A tyrosine on a helix is the landmark of this site on a ubiquitin-like domain-containing protein from Rhizophagus. The loops around it present a second tyrosine, an isoleucine and several charged side chains.

Target sequence: MTSNDQLLSQYIKSEAVDSNKSTDDSFINLKVRDYSNNVTVYKVKRTKPLNKLMQIHCDRNGLNIQVFNFYFDGIRIKDNYTPDYLEMENDDDIHVVASQIGGGF

Starting design, a helical minibinder of 94 residues: QSLEELMAILERTHQKYMDAFAELVLNDPVHEDDKELVKTISELLRQFKKLKKKAEAGKMSSKAVLMARKIIVQKLKKNIDILKKRKAARKAAQ

The two are predicted to dock like this:
Amino acid sequence: MTSNDQLLSQYIKSEAVDSNKSTDDSFINLKVRDYSNNVTVYKVKRTKPLNKLMQIHCDRNGLNIQVFNFYFDGIRIKDNYTPDYLEMENDDDIHVVASQIGGGF
Amino acid sequence: QSLEELMAILERTHQKYMDAFAELVLNDPVHEDDKELVKTISELLRQFKKLKKKAEAGKMSSKAVLMARKIIVQKLKKNIDILKKRKAARKAAQ
Repeated sequence: MTSNDQLLSQYIKSEAVDSNKSTDDSFINLKVRDYSNNVTVYKVKRTKPLNKLMQIHCDRNGLNIQVFNFYFDGIRIKDNYTPDYLEMENDDDIHVVASQIGGGF
Repeated sequence: QSLEELMAILERTHQKYMDAFAELVLNDPVHEDDKELVKTISELLRQFKKLKKKAEAGKMSSKAVLMARKIIVQKLKKNIDILKKRKAARKAAQ
């Protein structure tokens, strides 16, 4: 069974049994590697959107969130994406990359 | 078609349908009647991930990869459109 099926099964089970409850294993550590190759570790809930992590990381490092993108496994992380949706595991890497399209005219 | 160009095409496609599906399943609760359709779309995205891995490993010709992409995308478009229409119909009935 693929990770997408496992994620969706987990989601459906939460709707059927406890749609609002997270579990004890609901937290994972994610390693954010910035453009300078520094690594910062964040502990996040698997069911919560990653937009807060991205904003906190940018604030801590003086980055403009509007010109930096966060990637997991080749997918750009969007505001509503959760670790579960992306099928992230503990200690997985997120890469922060400056947007090449940021530009003045 | 270089491998780099092929992978860029696949990554853009994967991103597009991940974004579209996320809008349908991550912002609102999934309706009971949609469970099987959501399962079908999730399986198609899993098939696409497998296609990307096979292409990156060099196990398929560029033509075979692009044909498989086309087939999976046709199915993704169809099933996502059905899910969108169901959600819109429920909203209009409120």

Every structure and every effect on binding described here was computed by a structure prediction model, and none was measured.

The starting design met the target mainly through helix 1. Binder Met18, Phe21 and Ala22 gathered around target Tyr85, and binder Leu26, in the following loop, lay against target Asn80, Tyr81 and Tyr85. Earlier in the helix, His14 rested on target Ile75, Gln15 hydrogen-bonded to the backbone of target Arg76, and Asp19 formed a salt bridge with target Lys78. Each candidate added a single mutation to the current lead, initially this design, and was compared with it.

L45S, in helix 2, was predicted to bind far worse. Binder Leu45 had no stable contact with the target, yet the serine variant could not be placed reliably. The contacts do not explain this, though the leucine may support the binder's own hydrophobic packing.

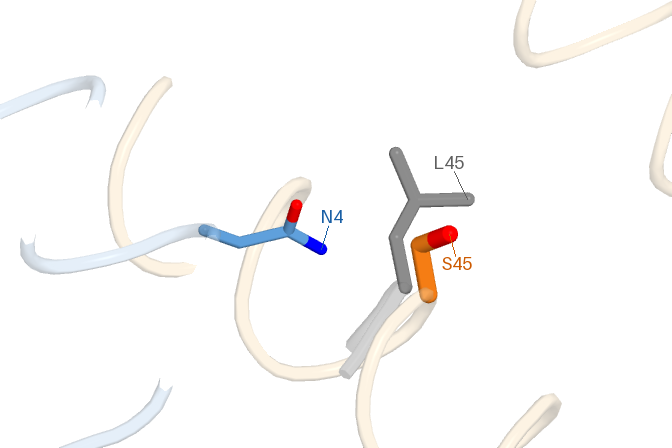
L45S laid onto the earlier design's pose near target Asn4, with the old side chain in gray, the new one in orange and target residues in blue. Dashes in these pictures mark polar contacts in a single prediction; the description keeps to bonds found in a majority of the models.

S42G, in the same helix, was computed to be unfavorable. Binder Ser42 had no consistent partner, while the glycine grazed target Leu8 and Ile12 in a shifted pose. Binder Met18, Thr40 and Gln47 picked up contacts with target Asn4, Asn37 and Arg33, respectively, to no net benefit. Glycine's flexibility may have weakened the helix.

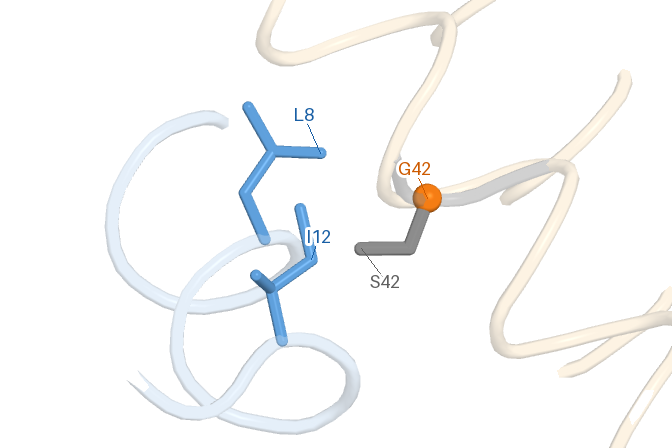
S42G with target Leu8 and Ile12, the old binder laid onto the new pose.

M18I, in helix 1, was predicted to improve binding and became the current lead. The methionine had packed against target Tyr85 and hydrogen-bonded to it through the binder backbone. Isoleucine kept both interactions and also reached target Ile75 and Tyr81, suggesting a good fit for its branched side chain among these hydrophobic surfaces. The pose moved too, and binder Lys52 gained a hydrogen bond to the backbone of target Asp73, so the benefit may not have been purely local.

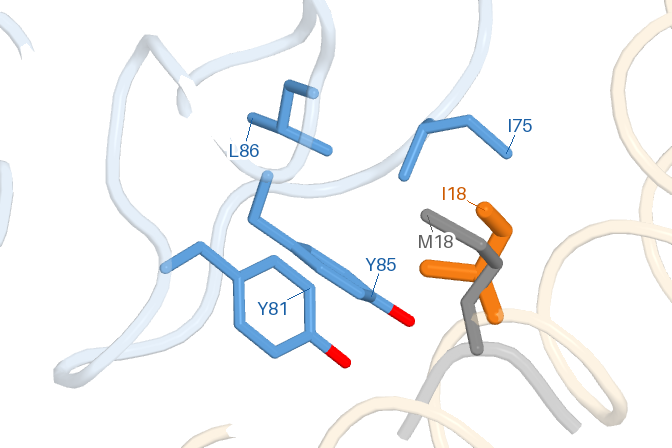
M18I with target Ile75, Tyr81, Tyr85 and Leu86.

The predicted effect of R46K, in helix 2, was strongly negative. The arginine had lain against target Glu87 and formed a salt bridge with it, whereas lysine left the binder without a dependable pose. Since both are positive, the reach and broader hydrogen bonding of arginine's guanidinium group probably mattered.

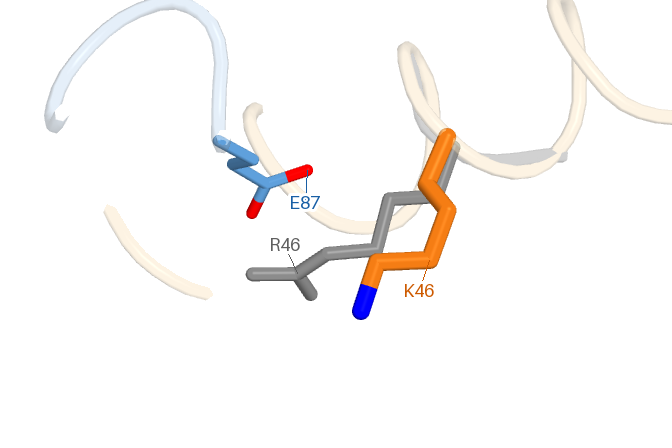
R46K laid onto the earlier design's pose, with target Glu87.

F21M, in helix 1, was predicted to be highly deleterious. The phenylalanine ring had rested on target Tyr85, and with methionine the model found no convincing complex. A flexible hydrophobic chain was apparently a poor substitute for a flat ring.

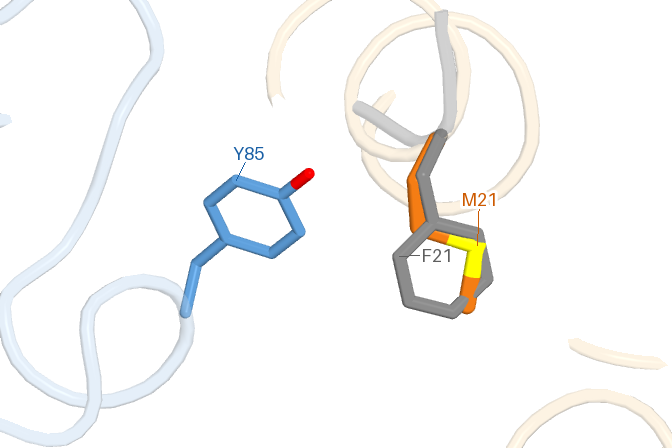
F21M laid onto the earlier design's pose, with target Tyr85.

At the same position, F21V was predicted to bind much worse. The phenylalanine's contact with target Tyr85 gave way to an uncertain placement of the whole binder. Valine is short and branches close to the backbone, so it may both fall short of the tyrosine and suit the helix poorly.

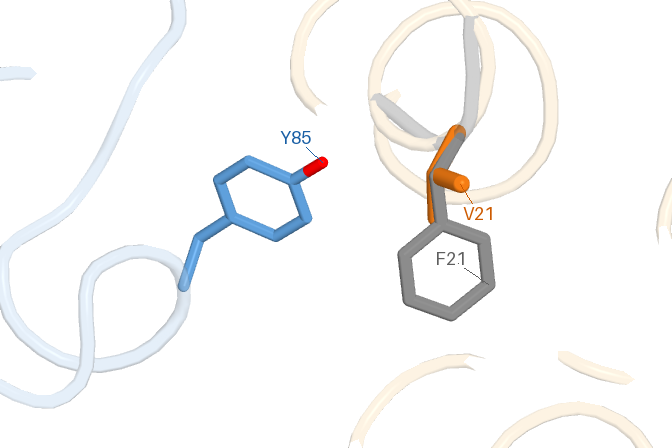
F21V laid onto the earlier design's pose, with target Tyr85.

V25F, at the end of helix 1, was computed to be very unfavorable. In the current lead, Val25 sat against target Tyr85, but the phenylalanine variant had no reliable pose. The space beside the tyrosine may be too tight for a large ring at this position.

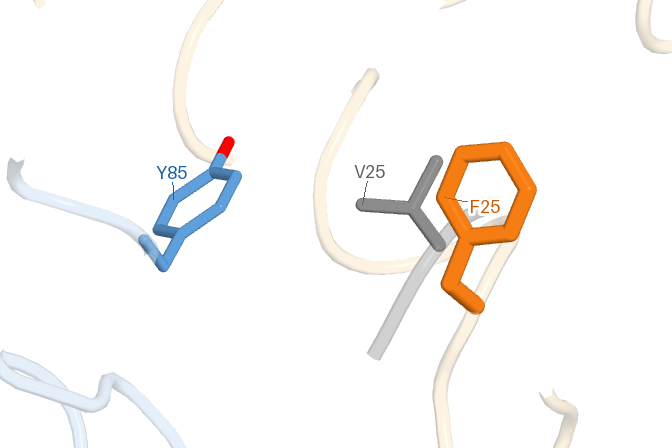
V25F laid onto the earlier design's pose, with target Tyr85.

E11N, earlier in helix 1, was predicted to bind far better and joined M18I in the current lead. The glutamate had made no lasting target contact, and the asparagine only brushed target Asp73, Gly74 and Ile75 as the pose shifted. Such light contact hardly accounts for so large a change. A plausible reason is that removing a negative charge relieved repulsion from target Asp73.

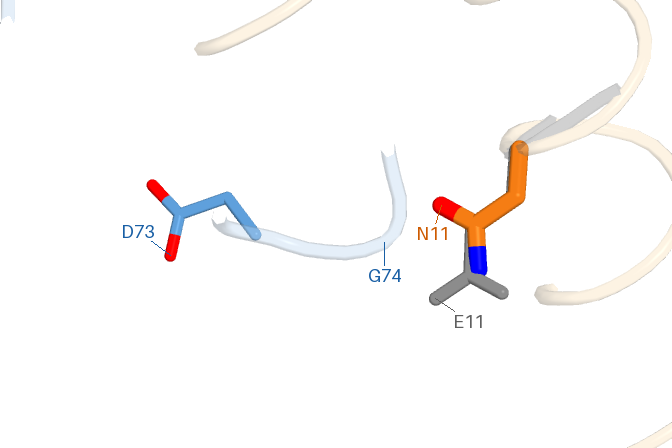
E11N with target Asp73 and Gly74, the old binder laid onto the new pose.

Q47Y, in helix 2, was predicted to impair binding severely. The glutamine had leaned on target Ile12, and with tyrosine no trustworthy arrangement emerged. An aromatic ring can pack well against isoleucine, but here its bulk may have been hard to accommodate.

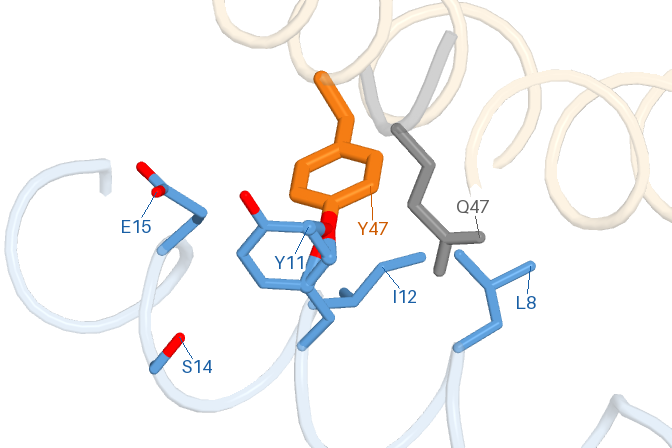
Q47Y with target Leu8, Tyr11, Ile12, Ser14 and Glu15.

A68V, in helix 3, was predicted to be neutral and was not kept. Alanine had only skimmed target Leu8, whereas valine packed against target Tyr11, and binder Lys75 gained contact with target Leu8. Extra packing on this N-terminal stretch of the target seemed to count for little.

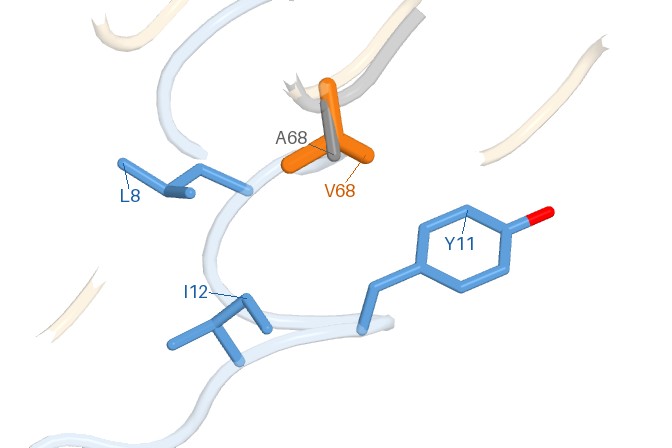
A68V with target Leu8, Tyr11 and Ile12.

For F21H the predicted effect was positive, and the mutation was carried forward with M18I and E11N. Histidine lay against target Tyr85 just as phenylalanine had, so the contacts alone do not explain the gain. Taken with the methionine and valine candidates, the result suggests that this position prefers a flat aromatic ring, with a smaller, more polar one perhaps fitting the surroundings better.

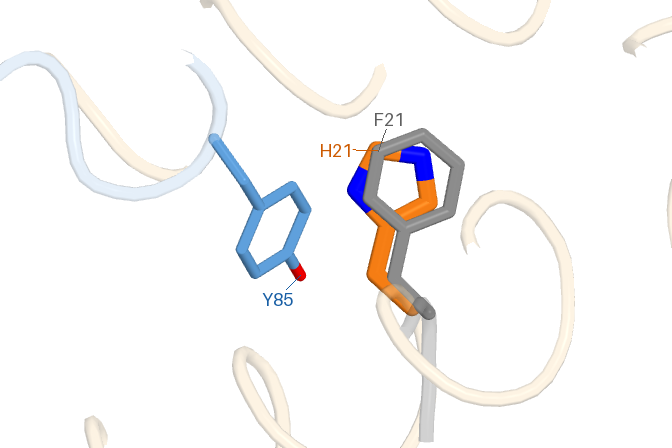
F21H with target Tyr85.

I18M, a return to the starting residue, left predicted binding about the same, and isoleucine stayed. Methionine retained the packing against target Tyr81 and Tyr85 and the backbone hydrogen bond, but lost target Ile75. Binder Lys49 switched its salt bridge from target Asp73 to Glu87, and the backbone of binder Asp19 gained a hydrogen bond to target Tyr81. Isoleucine's earlier advantage thus appeared to depend on context, since binder positions 11 and 21 had changed in between.

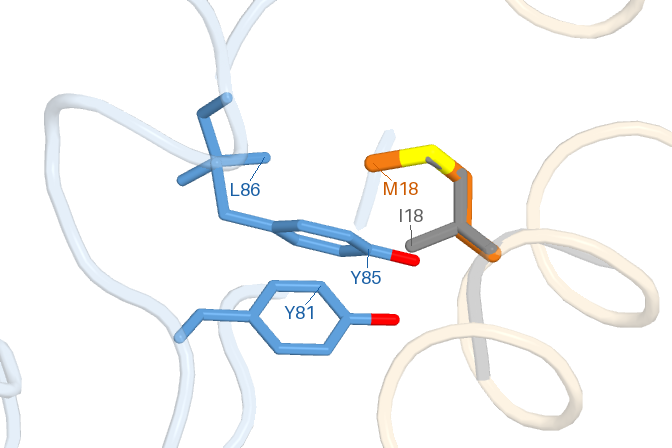
I18M with target Tyr81, Tyr85 and Leu86, the old binder laid onto the new pose.

I18A was computed to be strongly unfavorable. Alanine preserved the backbone hydrogen bond to target Tyr85 but gave up the packing against target Ile75, Tyr81 and Tyr85. A new hydrogen bond from the backbone of binder Asp19 to target Tyr81 did not compensate. What this position seems to need is hydrophobic bulk, which either isoleucine or methionine supplies.

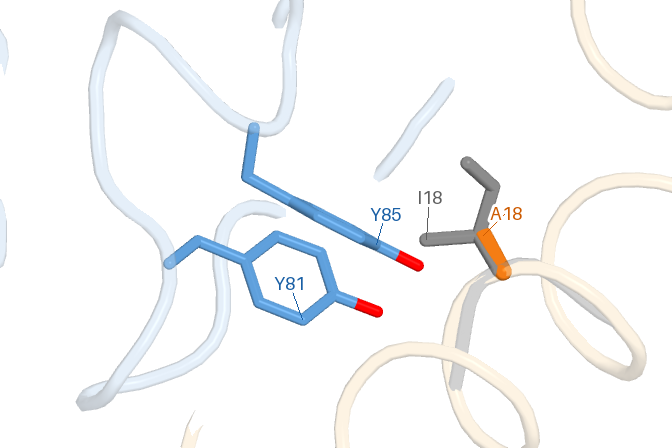
I18A with target Tyr81 and Tyr85, the old binder laid onto the new pose.

With H14F, in helix 1, the candidate was predicted to bind worse. Both rings rested on target Ile75, and binder His21 even gained a hydrogen bond to target Tyr85, so the contacts leave the decline unexplained. Histidine's polarity may be a better match for the loop bearing target Asp73.

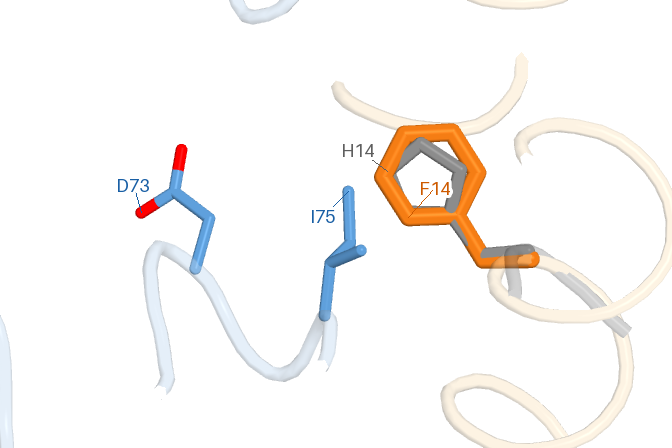
H14F with target Asp73 and Ile75.

L26I, in the loop after helix 1, was predicted to be deleterious. Either isomer contacted target Asn80, Tyr81 and Tyr85. However, binder Asn27 lost its hydrogen bond to target Asn80, while binder His21 gained one to target Tyr85. Moving the branch closer to the backbone may have nudged the loop out of position.

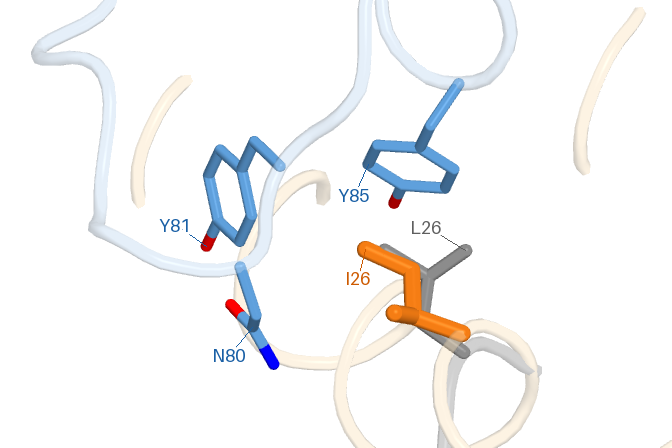
L26I with target Asn80, Tyr81 and Tyr85, the old binder laid onto the new pose.

Q15D, in helix 1, had a large negative predicted effect. Glutamine had packed against target Ile75 and Arg76 and hydrogen-bonded to the latter's backbone, while the aspartate variant could not be positioned with confidence. Aspartate is shorter and has no side-chain amide to donate a hydrogen bond, which probably outweighed any attraction to the arginine.

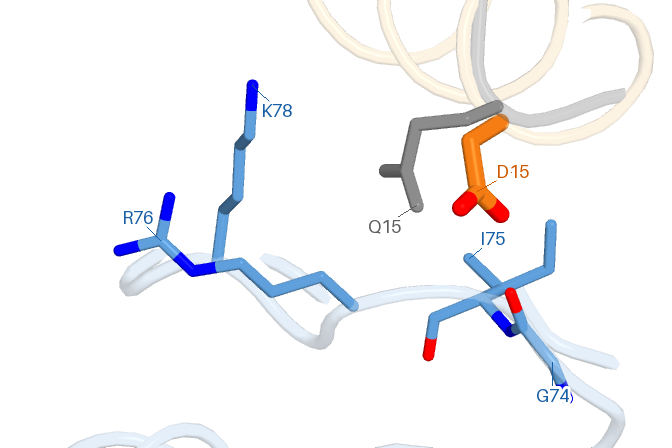
Q15D laid onto the earlier design's pose, with target Gly74, Ile75, Arg76 and Lys78.

N11F was predicted to be neutral, so asparagine was retained. Its glancing contact with target Asp73 and Gly74 was replaced by packing of the ring against target Gly74. That two such different uncharged residues fared alike supports the inference that losing the glutamate's charge was what mattered here.

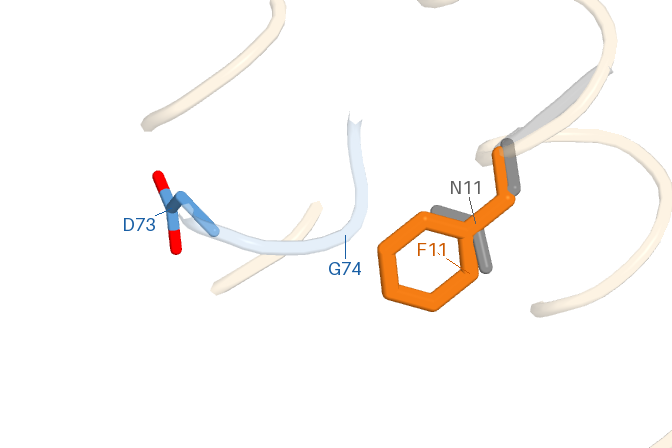
N11F with target Asp73 and Gly74, the old binder laid onto the new pose.

The best design overall carried E11N, M18I and F21H. It had a confidently modelled interface and was predicted to bind far better than the starting design.

Final sequence: QSLEELMAILNRTHQKYIDAHAELVLNDPVHEDDKELVKTISELLRQFKKLKKKAEAGKMSSKAVLMARKIIVQKLKKNIDILKKRKAARKAAQ

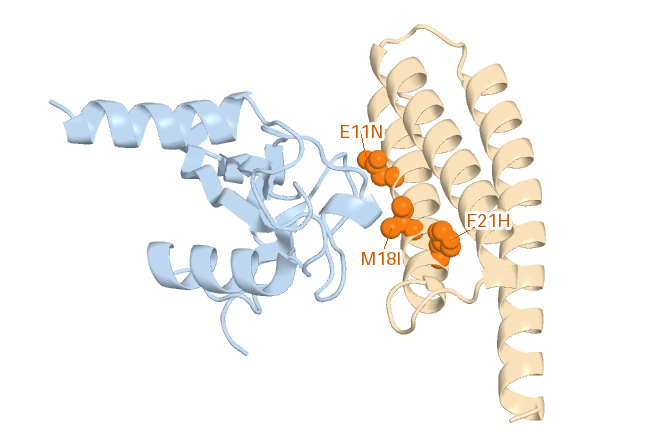
The whole final complex, with the target in pale blue, the binder in pale orange and the side chains of E11N, M18I and F21H as orange spheres.

Against this target, the predictions favor a helix and adjoining loop that surround target Tyr85 and extend over Tyr81 and Ile75. On the binder, that means a substantial hydrophobic residue at 18 (isoleucine or methionine), a flat ring at 21 (histidine ahead of phenylalanine), a compact valine at 25 and leucine at 26. Along the target loop from Asp73 to Arg76, they favor an uncharged residue at binder position 11, histidine at 14 and glutamine at 15, while target Glu87 is better served by arginine than lysine at binder position 46. Binder Ala22 against the tyrosines, Asp19 with target Lys78, Asn27 with target Asn80, and Lys49 and Lys52 with target Asp73 complete the modelled interface, though none of these was varied.

The predictions disfavor acidic residues at binder positions 11 and 15, alanine at 18, loss of the ring at 21, and larger rings at 14, 25 and 47. They also argue against glycine at 42 or serine at 45, where the original residues may support the binder's fold without steadily touching the target.